# Substitutions in a nanobody against a DUF1540 domain-containing protein

The target was a DUF1540 domain-containing protein.

Target sequence: MKNNNLNCAATNCAYNTSGYCYAGSIKVDGMQATTTENTYCASFEDKYTSGITSRSNETNQVDTDNIHCEAVKCKYNKNELCKAEKVHINERNASCETFEMK

Starting nanobody, numbered sequentially along the chain: EVQLLESGGGEVQPGGSLRLSCAASGSISLGGFVSWYRQAPGKQREWVSTIDPRSTLEYAESVKGRFTISRDNAKNTLYLQMSSLRAEDTAVYYCARPSGPGVEDEGFVDYWGQGTLVTVKP

Co-folded model of the target and the binder:
Amino acid sequence: MKNNNLNCAATNCAYNTSGYCYAGSIKVDGMQATTTENTYCASFEDKYTSGITSRSNETNQVDTDNIHCEAVKCKYNKNELCKAEKVHINERNASCETFEMK
Amino acid sequence: EVQLLESGGGEVQPGGSLRLSCAASGSISLGGFVSWYRQAPGKQREWVSTIDPRSTLEYAESVKGRFTISRDNAKNTLYLQMSSLRAEDTAVYYCARPSGPGVEDEGFVDYWGQGTLVTVKP
Repeated sequence: MKNNNLNCAATNCAYNTSGYCYAGSIKVDGMQATTTENTYCASFEDKYTSGITSRSNETNQVDTDNIHCEAVKCKYNKNELCKAEKVHINERNASCETFEMK
Repeated sequence: EVQLLESGGGEVQPGGSLRLSCAASGSISLGGFVSWYRQAPGKQREWVSTIDPRSTLEYAESVKGRFTISRDNAKNTLYLQMSSLRAEDTAVYYCARPSGPGVEDEGFVDYWGQGTLVTVKP
């Protein structure tokens, strides 16, 4: 069974379709992050200003295996890869709600 | 190992203008949260301006109406247009890529440039 391992609430992102991300992979910034608010999905593209018009492609759907994360203080971060079972990106700032300090 | 590089600093008369640029190399994107900071001689580094991923602009009160932050995503380049310059604007100006929305807190800056000096002559 496949899970939806990545849920993104940033519906204003050009890669977001119904909470799924179709960016192929994402990068999460936050080398200094100690809370969710210090993290940011650097792959975010504002759909109203970006000029991205690509259709959602199932082969570009991002799951946790395609998350590259600089938030090295997060307990789920191993070698800048996310090992969480599920990841949530919030609407407010495209920040990682799954972040937890080691 | 410089990953952000500022340019455009120099000497200028009071009331003059300068445009600073910051180019990013490697994997650093300037399309998210990006900021300018400055450090005057003998003072702590202070936040100047930030542009967020939606191109919302924020400015320190001391520079509002005189400085304009902008970027060119195609060139991965950040700019600061400075106008109506005053002696108190003399500082080394730094390009910064924060960890995220903590825009005024230099403790949450992931990458700093080397700085470019702006001198406003008396």

All structures and effects on binding described here were inferred by computation, not observed in experiments.

## Round 1: Position 97

The first substitution was arginine 97 to asparagine, in the binder's CDR3 loop. The starting design, which served as the template, had no reliable pose, so the partners of Arg97 were unknown. The variant ranked lower. It also lacked a reliable pose, leaving no contacts to explain the result.

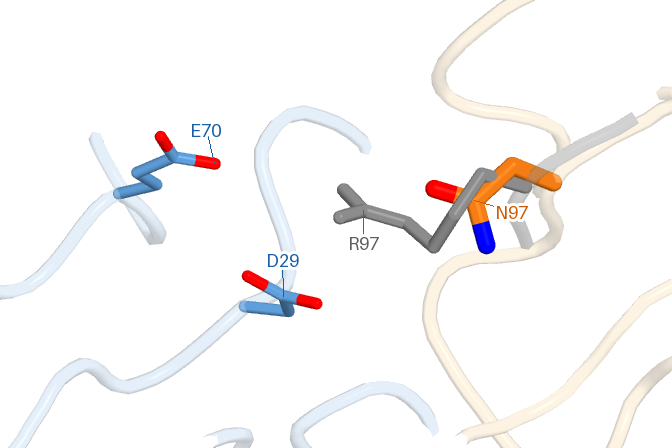
Arginine 97 to asparagine, with the old side chain gray, the new one orange, and target Asp29 and Glu70 blue. Only one of the repeated predictions is pictured each time, with dashes for its possible hydrogen bonds; the text counts only contacts that most of the models share.

## Round 2: Positions 53, 99 and 110

This round combined proline 53 to valine in CDR2 with serine 99 to lysine and aspartate 110 to glycine in CDR3, all at positions without established contacts. The set was predicted to impair binding. Placement remained uncertain, and the changes in charge and backbone flexibility could not be separated.

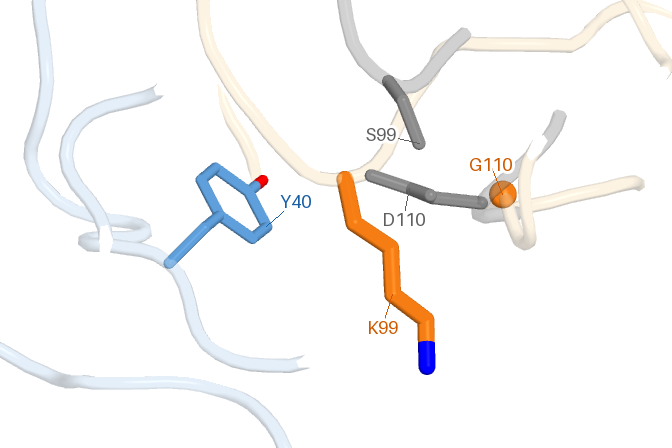
Serine 99 to lysine and aspartate 110 to glycine with target Tyr40, the old binder overlaid on the new pose.

## Round 3: Position 110

Aspartate 110 to histidine replaced a CDR3 carboxylate, its partners still unknown, with a mostly neutral ring. The design ranked below the template. Its pose was too uncertain to show why.

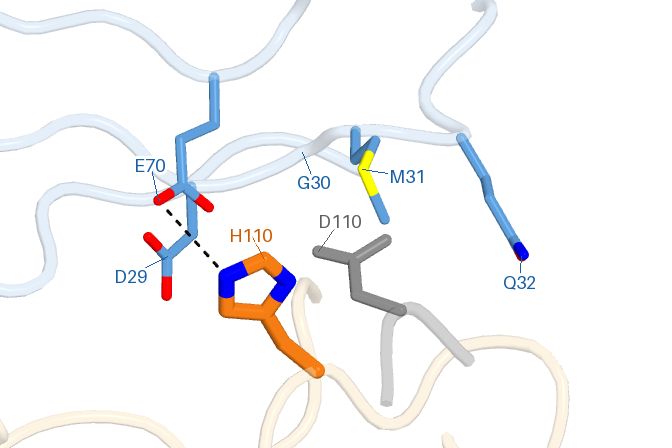
Aspartate 110 to histidine, with target Asp29, Gly30, Met31, Gln32 and Glu70.

## Round 4: Position 110

Aspartate 110 to leucine put a hydrophobic side chain of similar shape at the same site. This was predicted to impair binding, and the starting design remained the template. No dependable pose emerged, but the histidine and leucine results together suggested that the carboxylate mattered.

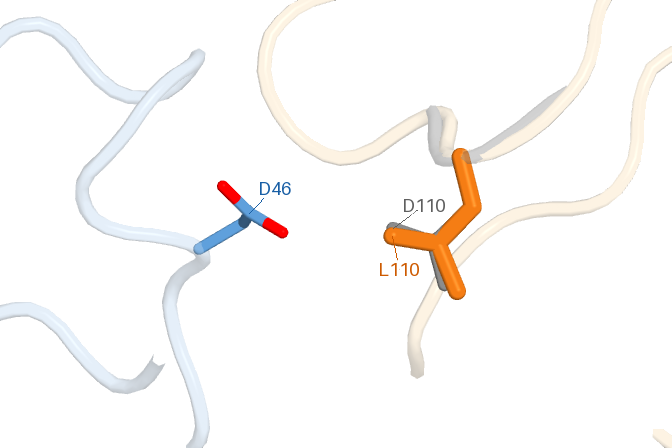
Aspartate 110 to leucine with target Asp46, the old binder overlaid on the new pose.

## Round 5: Position 102

Glycine 102 to threonine added a small polar side chain at a CDR3 position with no assignable contacts. The variant ranked higher and became the template. The binder could now be placed with confidence, and its Thr102 hydrogen-bonded to target Asn38. Threonine offers a hydroxyl suited to an amide partner and restricts the backbone more than glycine, so it may have both anchored and steadied the loop.

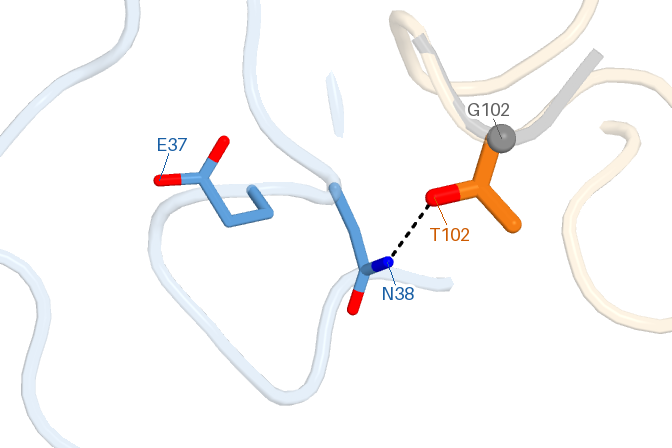
Glycine 102 to threonine, with target Glu37 and Asn38.

## Round 6: Position 99

Next came serine 99 to valine. In the template, this CDR3 serine rested against target Gly30 and Asn38 and hydrogen-bonded to the backbone of Gln32. The variant ranked far lower and lost its defined pose. Valine has no hydroxyl, and its branched shape probably fitted poorly so close to the target's main chain.

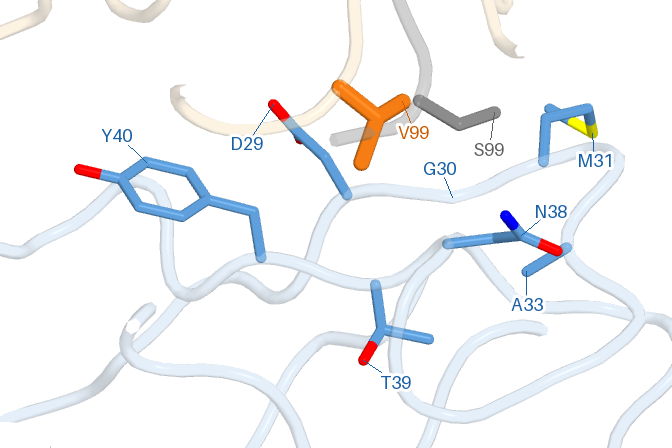
Serine 99 to valine, with target residues including Gly30, Met31 and Asn38.

## Round 7: Positions 97, 101 and 110

CDR3 received arginine 97 to tyrosine, proline 101 to leucine and aspartate 110 to threonine. Arg97 had formed salt bridges with target Asp29 and Glu70, Pro101 had lain against target Asn93, and Asp110 had hydrogen-bonded to the target backbone at Gly30, Met31 and Gln32. The combination was predicted to impair binding severely. No reliable pose remained. Losing the charged anchors was a plausible cause, though no substitution was isolated.

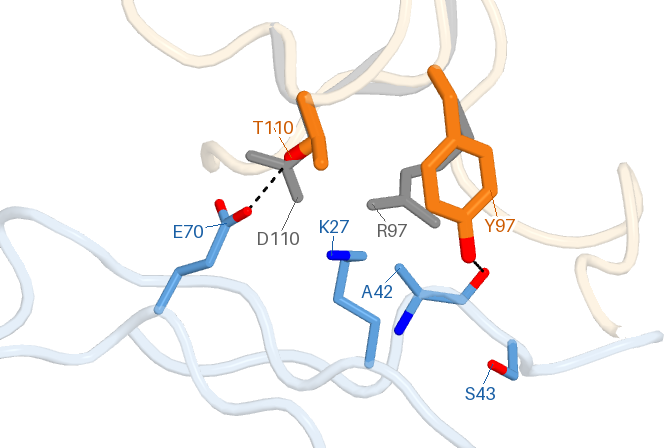
Aspartate 110 to threonine and arginine 97 to tyrosine with target Lys27, Ala42, Ser43 and Glu70, the old binder overlaid on the new pose.

## Round 8: Positions 53, 97 and 111

The substitutions were proline 53 to methionine, arginine 97 to histidine and tyrosine 111 to asparagine. Besides the salt bridges of Arg97, the template had Pro53 against target Tyr40, while Tyr111 in CDR3 contacted target Met31 and hydrogen-bonded to Glu70. The design ranked far lower and could not be placed reliably. Lost charge pairing and lost ring packing may both have contributed.

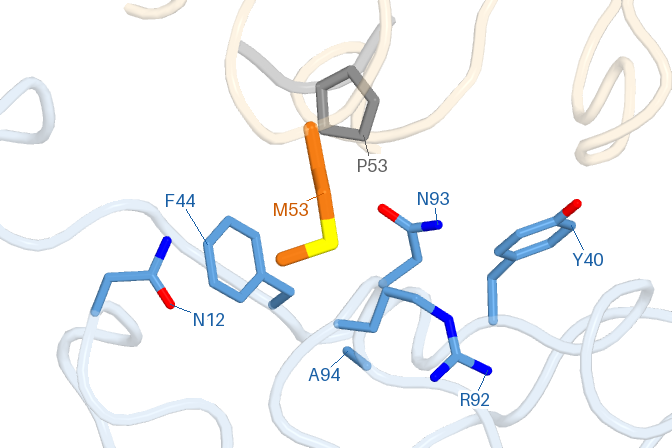
Proline 53 to methionine, with target residues including Tyr40, Phe44 and Asn93.

## Round 9: Position 110

Aspartate 110 to tyrosine changed the residue that held the target backbone from Gly30 to Gln32 but also sat near the like charge of target Glu70. It was predicted to impair binding greatly, and the pose became uncertain. Any relief from repulsion was apparently outweighed by losing a compact acceptor for backbone hydrogen bonds.

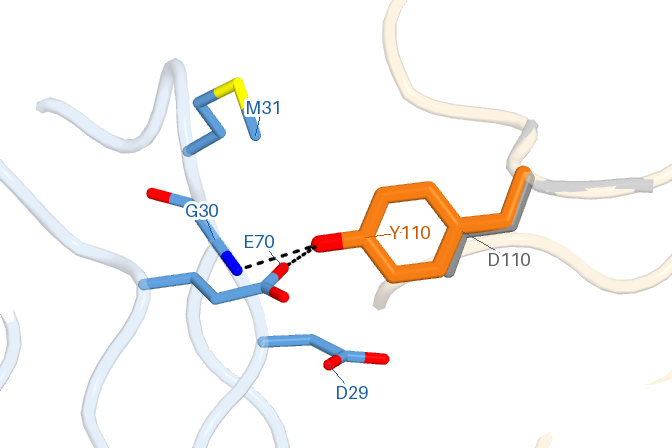
Aspartate 110 to tyrosine with target Asp29, Gly30, Met31 and Glu70, the old binder overlaid on the new pose.

## Round 10: Position 97

Arginine 97 to serine shortened the side chain that paired with target Asp29 and Glu70, close to the target's positive Lys27. The variant ranked far below the template and had no trustworthy pose. Serine presumably lacked both the reach and the charge to engage those acidic residues.

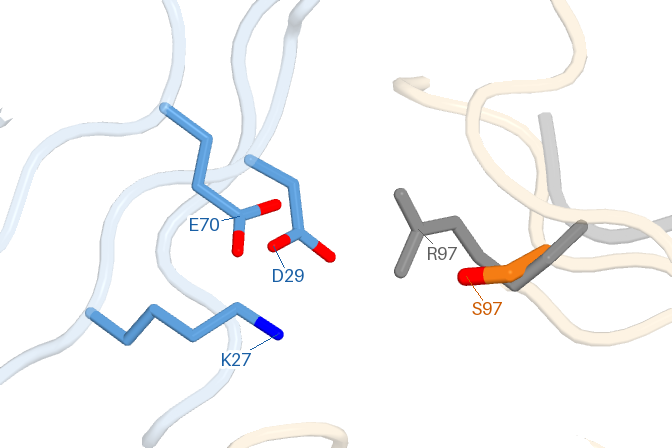
Arginine 97 to serine, with target Lys27, Asp29 and Glu70.

## Round 11: Positions 54, 55 and 108

Arginine 54 to serine and serine 55 to glycine in CDR2 accompanied phenylalanine 108 to tyrosine in CDR3. Arg54 had only grazed target Asn12, Asp46 and Arg92, Ser55 had no consistent partner, and Phe108 had rested on target Gln32 and Asn38. The set was predicted to improve binding, and all three entered the template.

Tyr108 kept the ring's contacts and added packing and a hydrogen bond with target Thr34. Ser54 brushed target Asn93, and Gly55 made no lasting contact. Elsewhere, binder Gly31 and Ser99 gained hydrogen bonds to target Tyr40 and Met31, respectively, binder Pro53 replaced Pro101 against target Asn93, and binder Phe33 left target Tyr40. The tyrosine hydroxyl plausibly suited its polar surroundings, but the CDR2 substitutions could also have accounted for the gain.

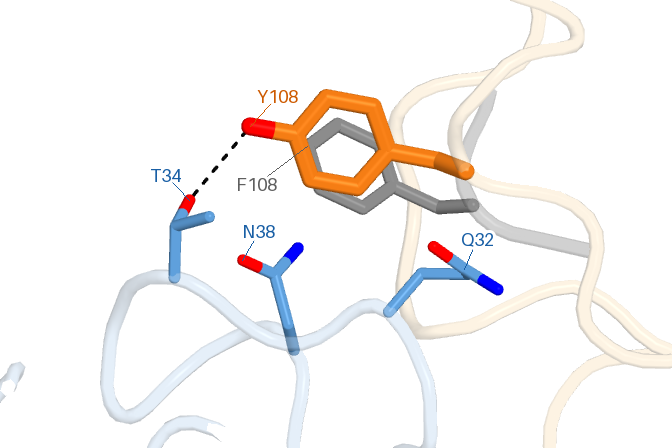
Phenylalanine 108 to tyrosine, with target Gln32, Thr34 and Asn38.

## Round 12: Positions 27, 108 and 111

Serine 27 to tyrosine in CDR1 came with tyrosine 108 to phenylalanine and tyrosine 111 to glutamate. The old residues had hydrogen-bonded to target Lys27, Thr34 and Glu70, respectively. The variant ranked far lower, with no dependable placement. Since Phe108 had supported a pose earlier, suspicion fell more on bulk at position 27 or a negative charge near target Glu70.

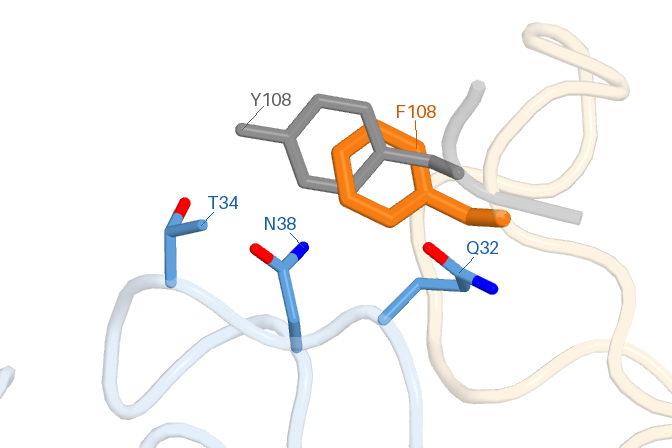
Tyrosine 108 to phenylalanine, with target Gln32, Thr34 and Asn38.

## Round 13: Position 102

Threonine 102 to leucine altered a residue that, in this template, made only glancing contact with target Asn38. The substitution was predicted to impair binding sharply, and no clear pose survived. So light a contact did not explain the size of the loss. Threonine may have shaped the loop, or leucine may have suited the polar surface poorly.

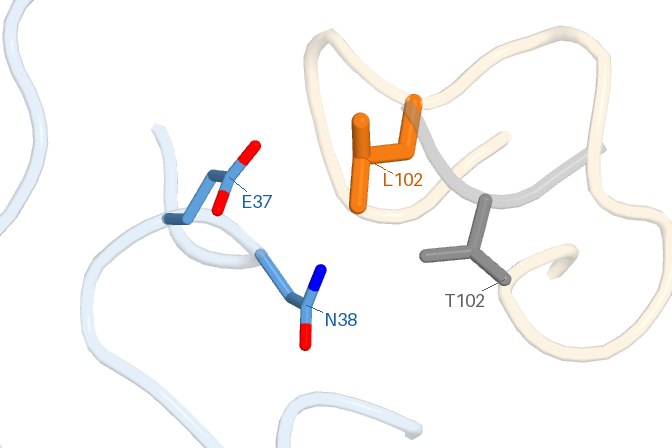
Threonine 102 to leucine, with target Glu37 and Asn38.

## Round 14: Position 103

Valine 103 to threonine exchanged a methyl for a hydroxyl at a CDR3 site without persistent target contact. The design ranked lower. Thr103 found no partner either, while binder Tyr108 lost its packing against target Thr34, suggesting an indirect effect through loop shape.

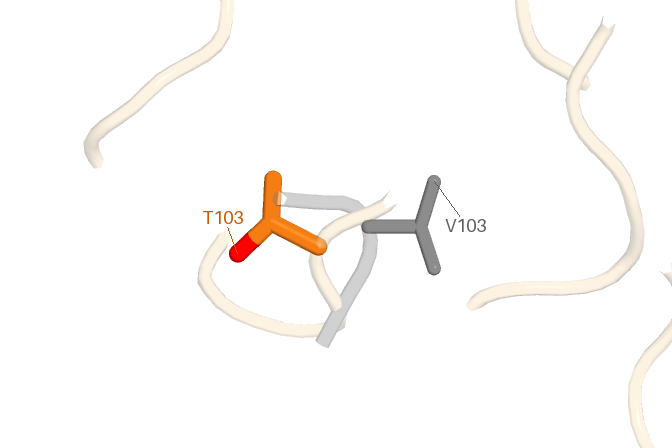
Valine 103 to threonine, with no target residue near enough to draw.

## Round 15: Positions 29, 102 and 110

This round joined serine 29 to lysine in CDR1 with threonine 102 to tyrosine and aspartate 110 to tyrosine. Binder Ser29 had skimmed target Asp29 and Ala42, Thr102 had grazed target Asn38, and Asp110 had bonded to the target backbone at Met31 and Gln32. The result ranked far lower and lacked a credible pose. Tyr110 had been damaging alone in round 9 and may have sufficed here.

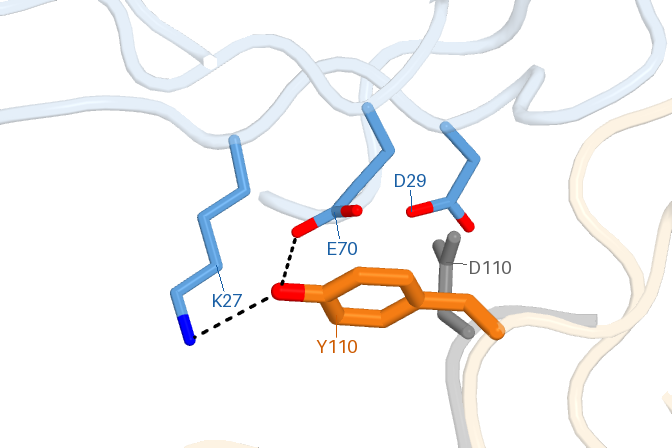
Aspartate 110 to tyrosine with target Lys27, Asp29 and Glu70, the old binder overlaid on the new pose.

## Round 16: Positions 100, 108 and 110

Glycine 100 to tyrosine, tyrosine 108 to glutamate and aspartate 110 to lysine were made together in CDR3. Gly100 had lightly touched target Glu37 and Asn38, Tyr108 had covered target Gln32, Thr34 and Asn38, and Asp110 had held the adjacent target backbone. They were predicted to impair binding heavily. With the pose unresolved, crowding, lost aromatic packing and lost hydrogen bonds all remained possible causes.

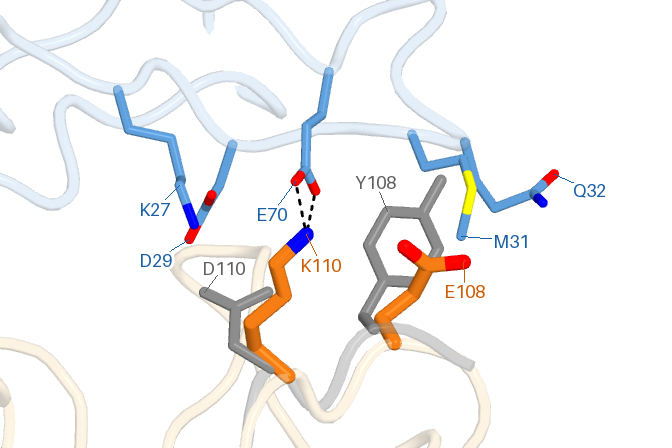
Aspartate 110 to lysine and tyrosine 108 to glutamate with target Lys27, Asp29, Met31, Gln32 and Glu70, the old binder overlaid on the new pose.

## Round 17: Position 27

Serine 27 to tryptophan enlarged a CDR1 residue whose backbone and side chain both hydrogen-bonded to target Lys27. The variant ranked far lower. Trp27 merely brushed that lysine, and the contacts gained by binder Gly31, Pro53 and Ser99 in round 11 disappeared. Binder Phe33 and Pro101 regained their packing, but Arg97 again approached the like charge of target Lys27. The bulky ring probably cost the local hydrogen bonds and shifted the wider interface.

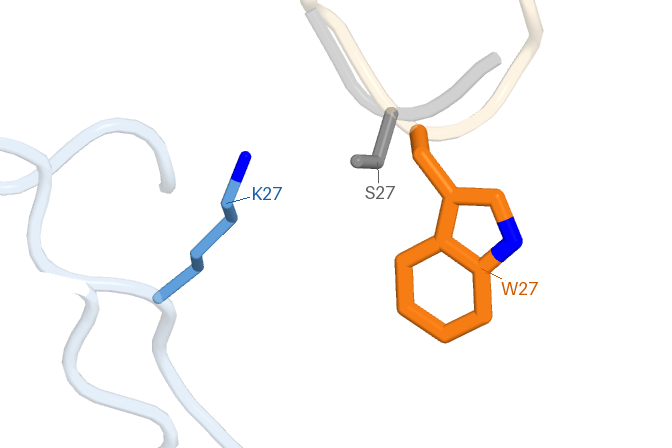
Binder serine 27 to tryptophan, with target Lys27.

## Round 18: Position 104

Glutamate 104 to arginine reversed the charge of a CDR3 residue with no stable target partner. It was predicted to improve binding and was kept. Arg104 made no stable contact either. Elsewhere, binder Phe33 packed against target Tyr40, Pro53 moved from target Asn93 to Phe44, and Ser54 hydrogen-bonded to target Asp46, while the backbones of binder Ser27 and Gly31 lost their bonds to target Lys27 and Tyr40. The benefit seemed indirect, perhaps arising from loop shape or longer-range attraction to acidic target residues.

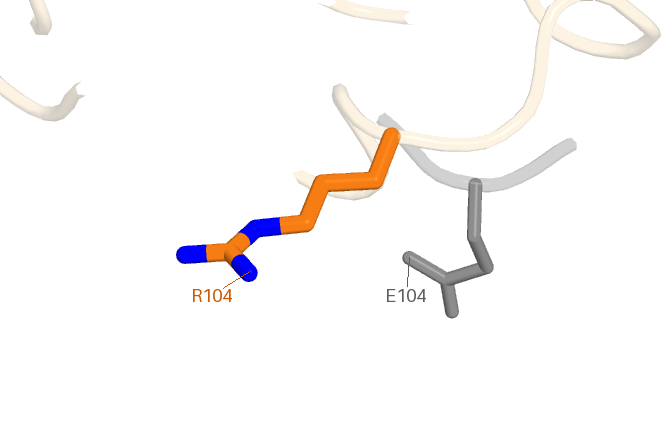
Glutamate 104 to arginine, the old binder overlaid on the new pose, with no target residue near enough to draw.

## The resulting design

The best design came from round 18 and ranked far above the start, with a moderately confident predicted interface. It carried arginine 54 to serine, serine 55 to glycine, glycine 102 to threonine, glutamate 104 to arginine and phenylalanine 108 to tyrosine.

Final sequence: EVQLLESGGGEVQPGGSLRLSCAASGSISLGGFVSWYRQAPGKQREWVSTIDPSGTLEYAESVKGRFTISRDNAKNTLYLQMSSLRAEDTAVYYCARPSGPTVRDEGYVDYWGQGTLVTVKP

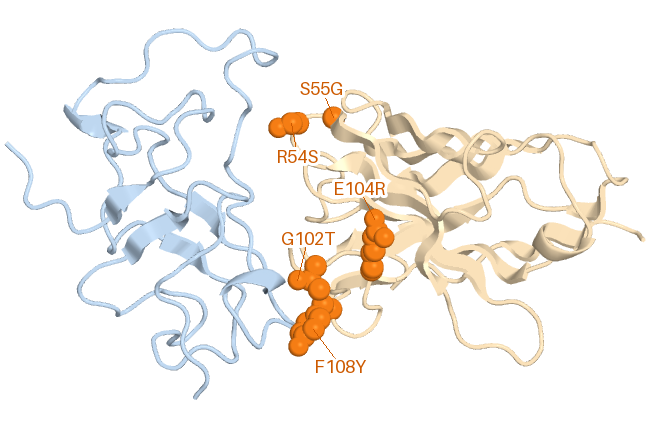
The final complex, with the target pale blue, the binder pale orange and side chains that differ from the start as orange spheres.

## What this target wants from a binder

The predictions favored a CDR3 whose polar groups matched a site made mostly of target loops. Binder position 97 called for a long, positive side chain to pair with target Asp29, and position 110 for a compact carboxylate against the backbone of target Met31 and Gln32. Small hydroxyl-bearing residues suited positions 99 and 102, which together engaged target Gly30, Glu37 and Asn38. Arginine was preferred to glutamate at 104, despite making no steady contact.

Around that core, the favored design placed Tyr108 against target Gln32 and Thr34, Tyr111 against Met31, Phe33 and Pro53 against Tyr40, and Ser54 beside Asp46. None of these binder positions was changed alone, so their individual requirements were less certain.

The predictions argued against replacing binder Arg97 or Asp110, even with like charges nearby, and against hydrophobic side chains at 99 or 102, a large aromatic at 27, or threonine in place of Val103.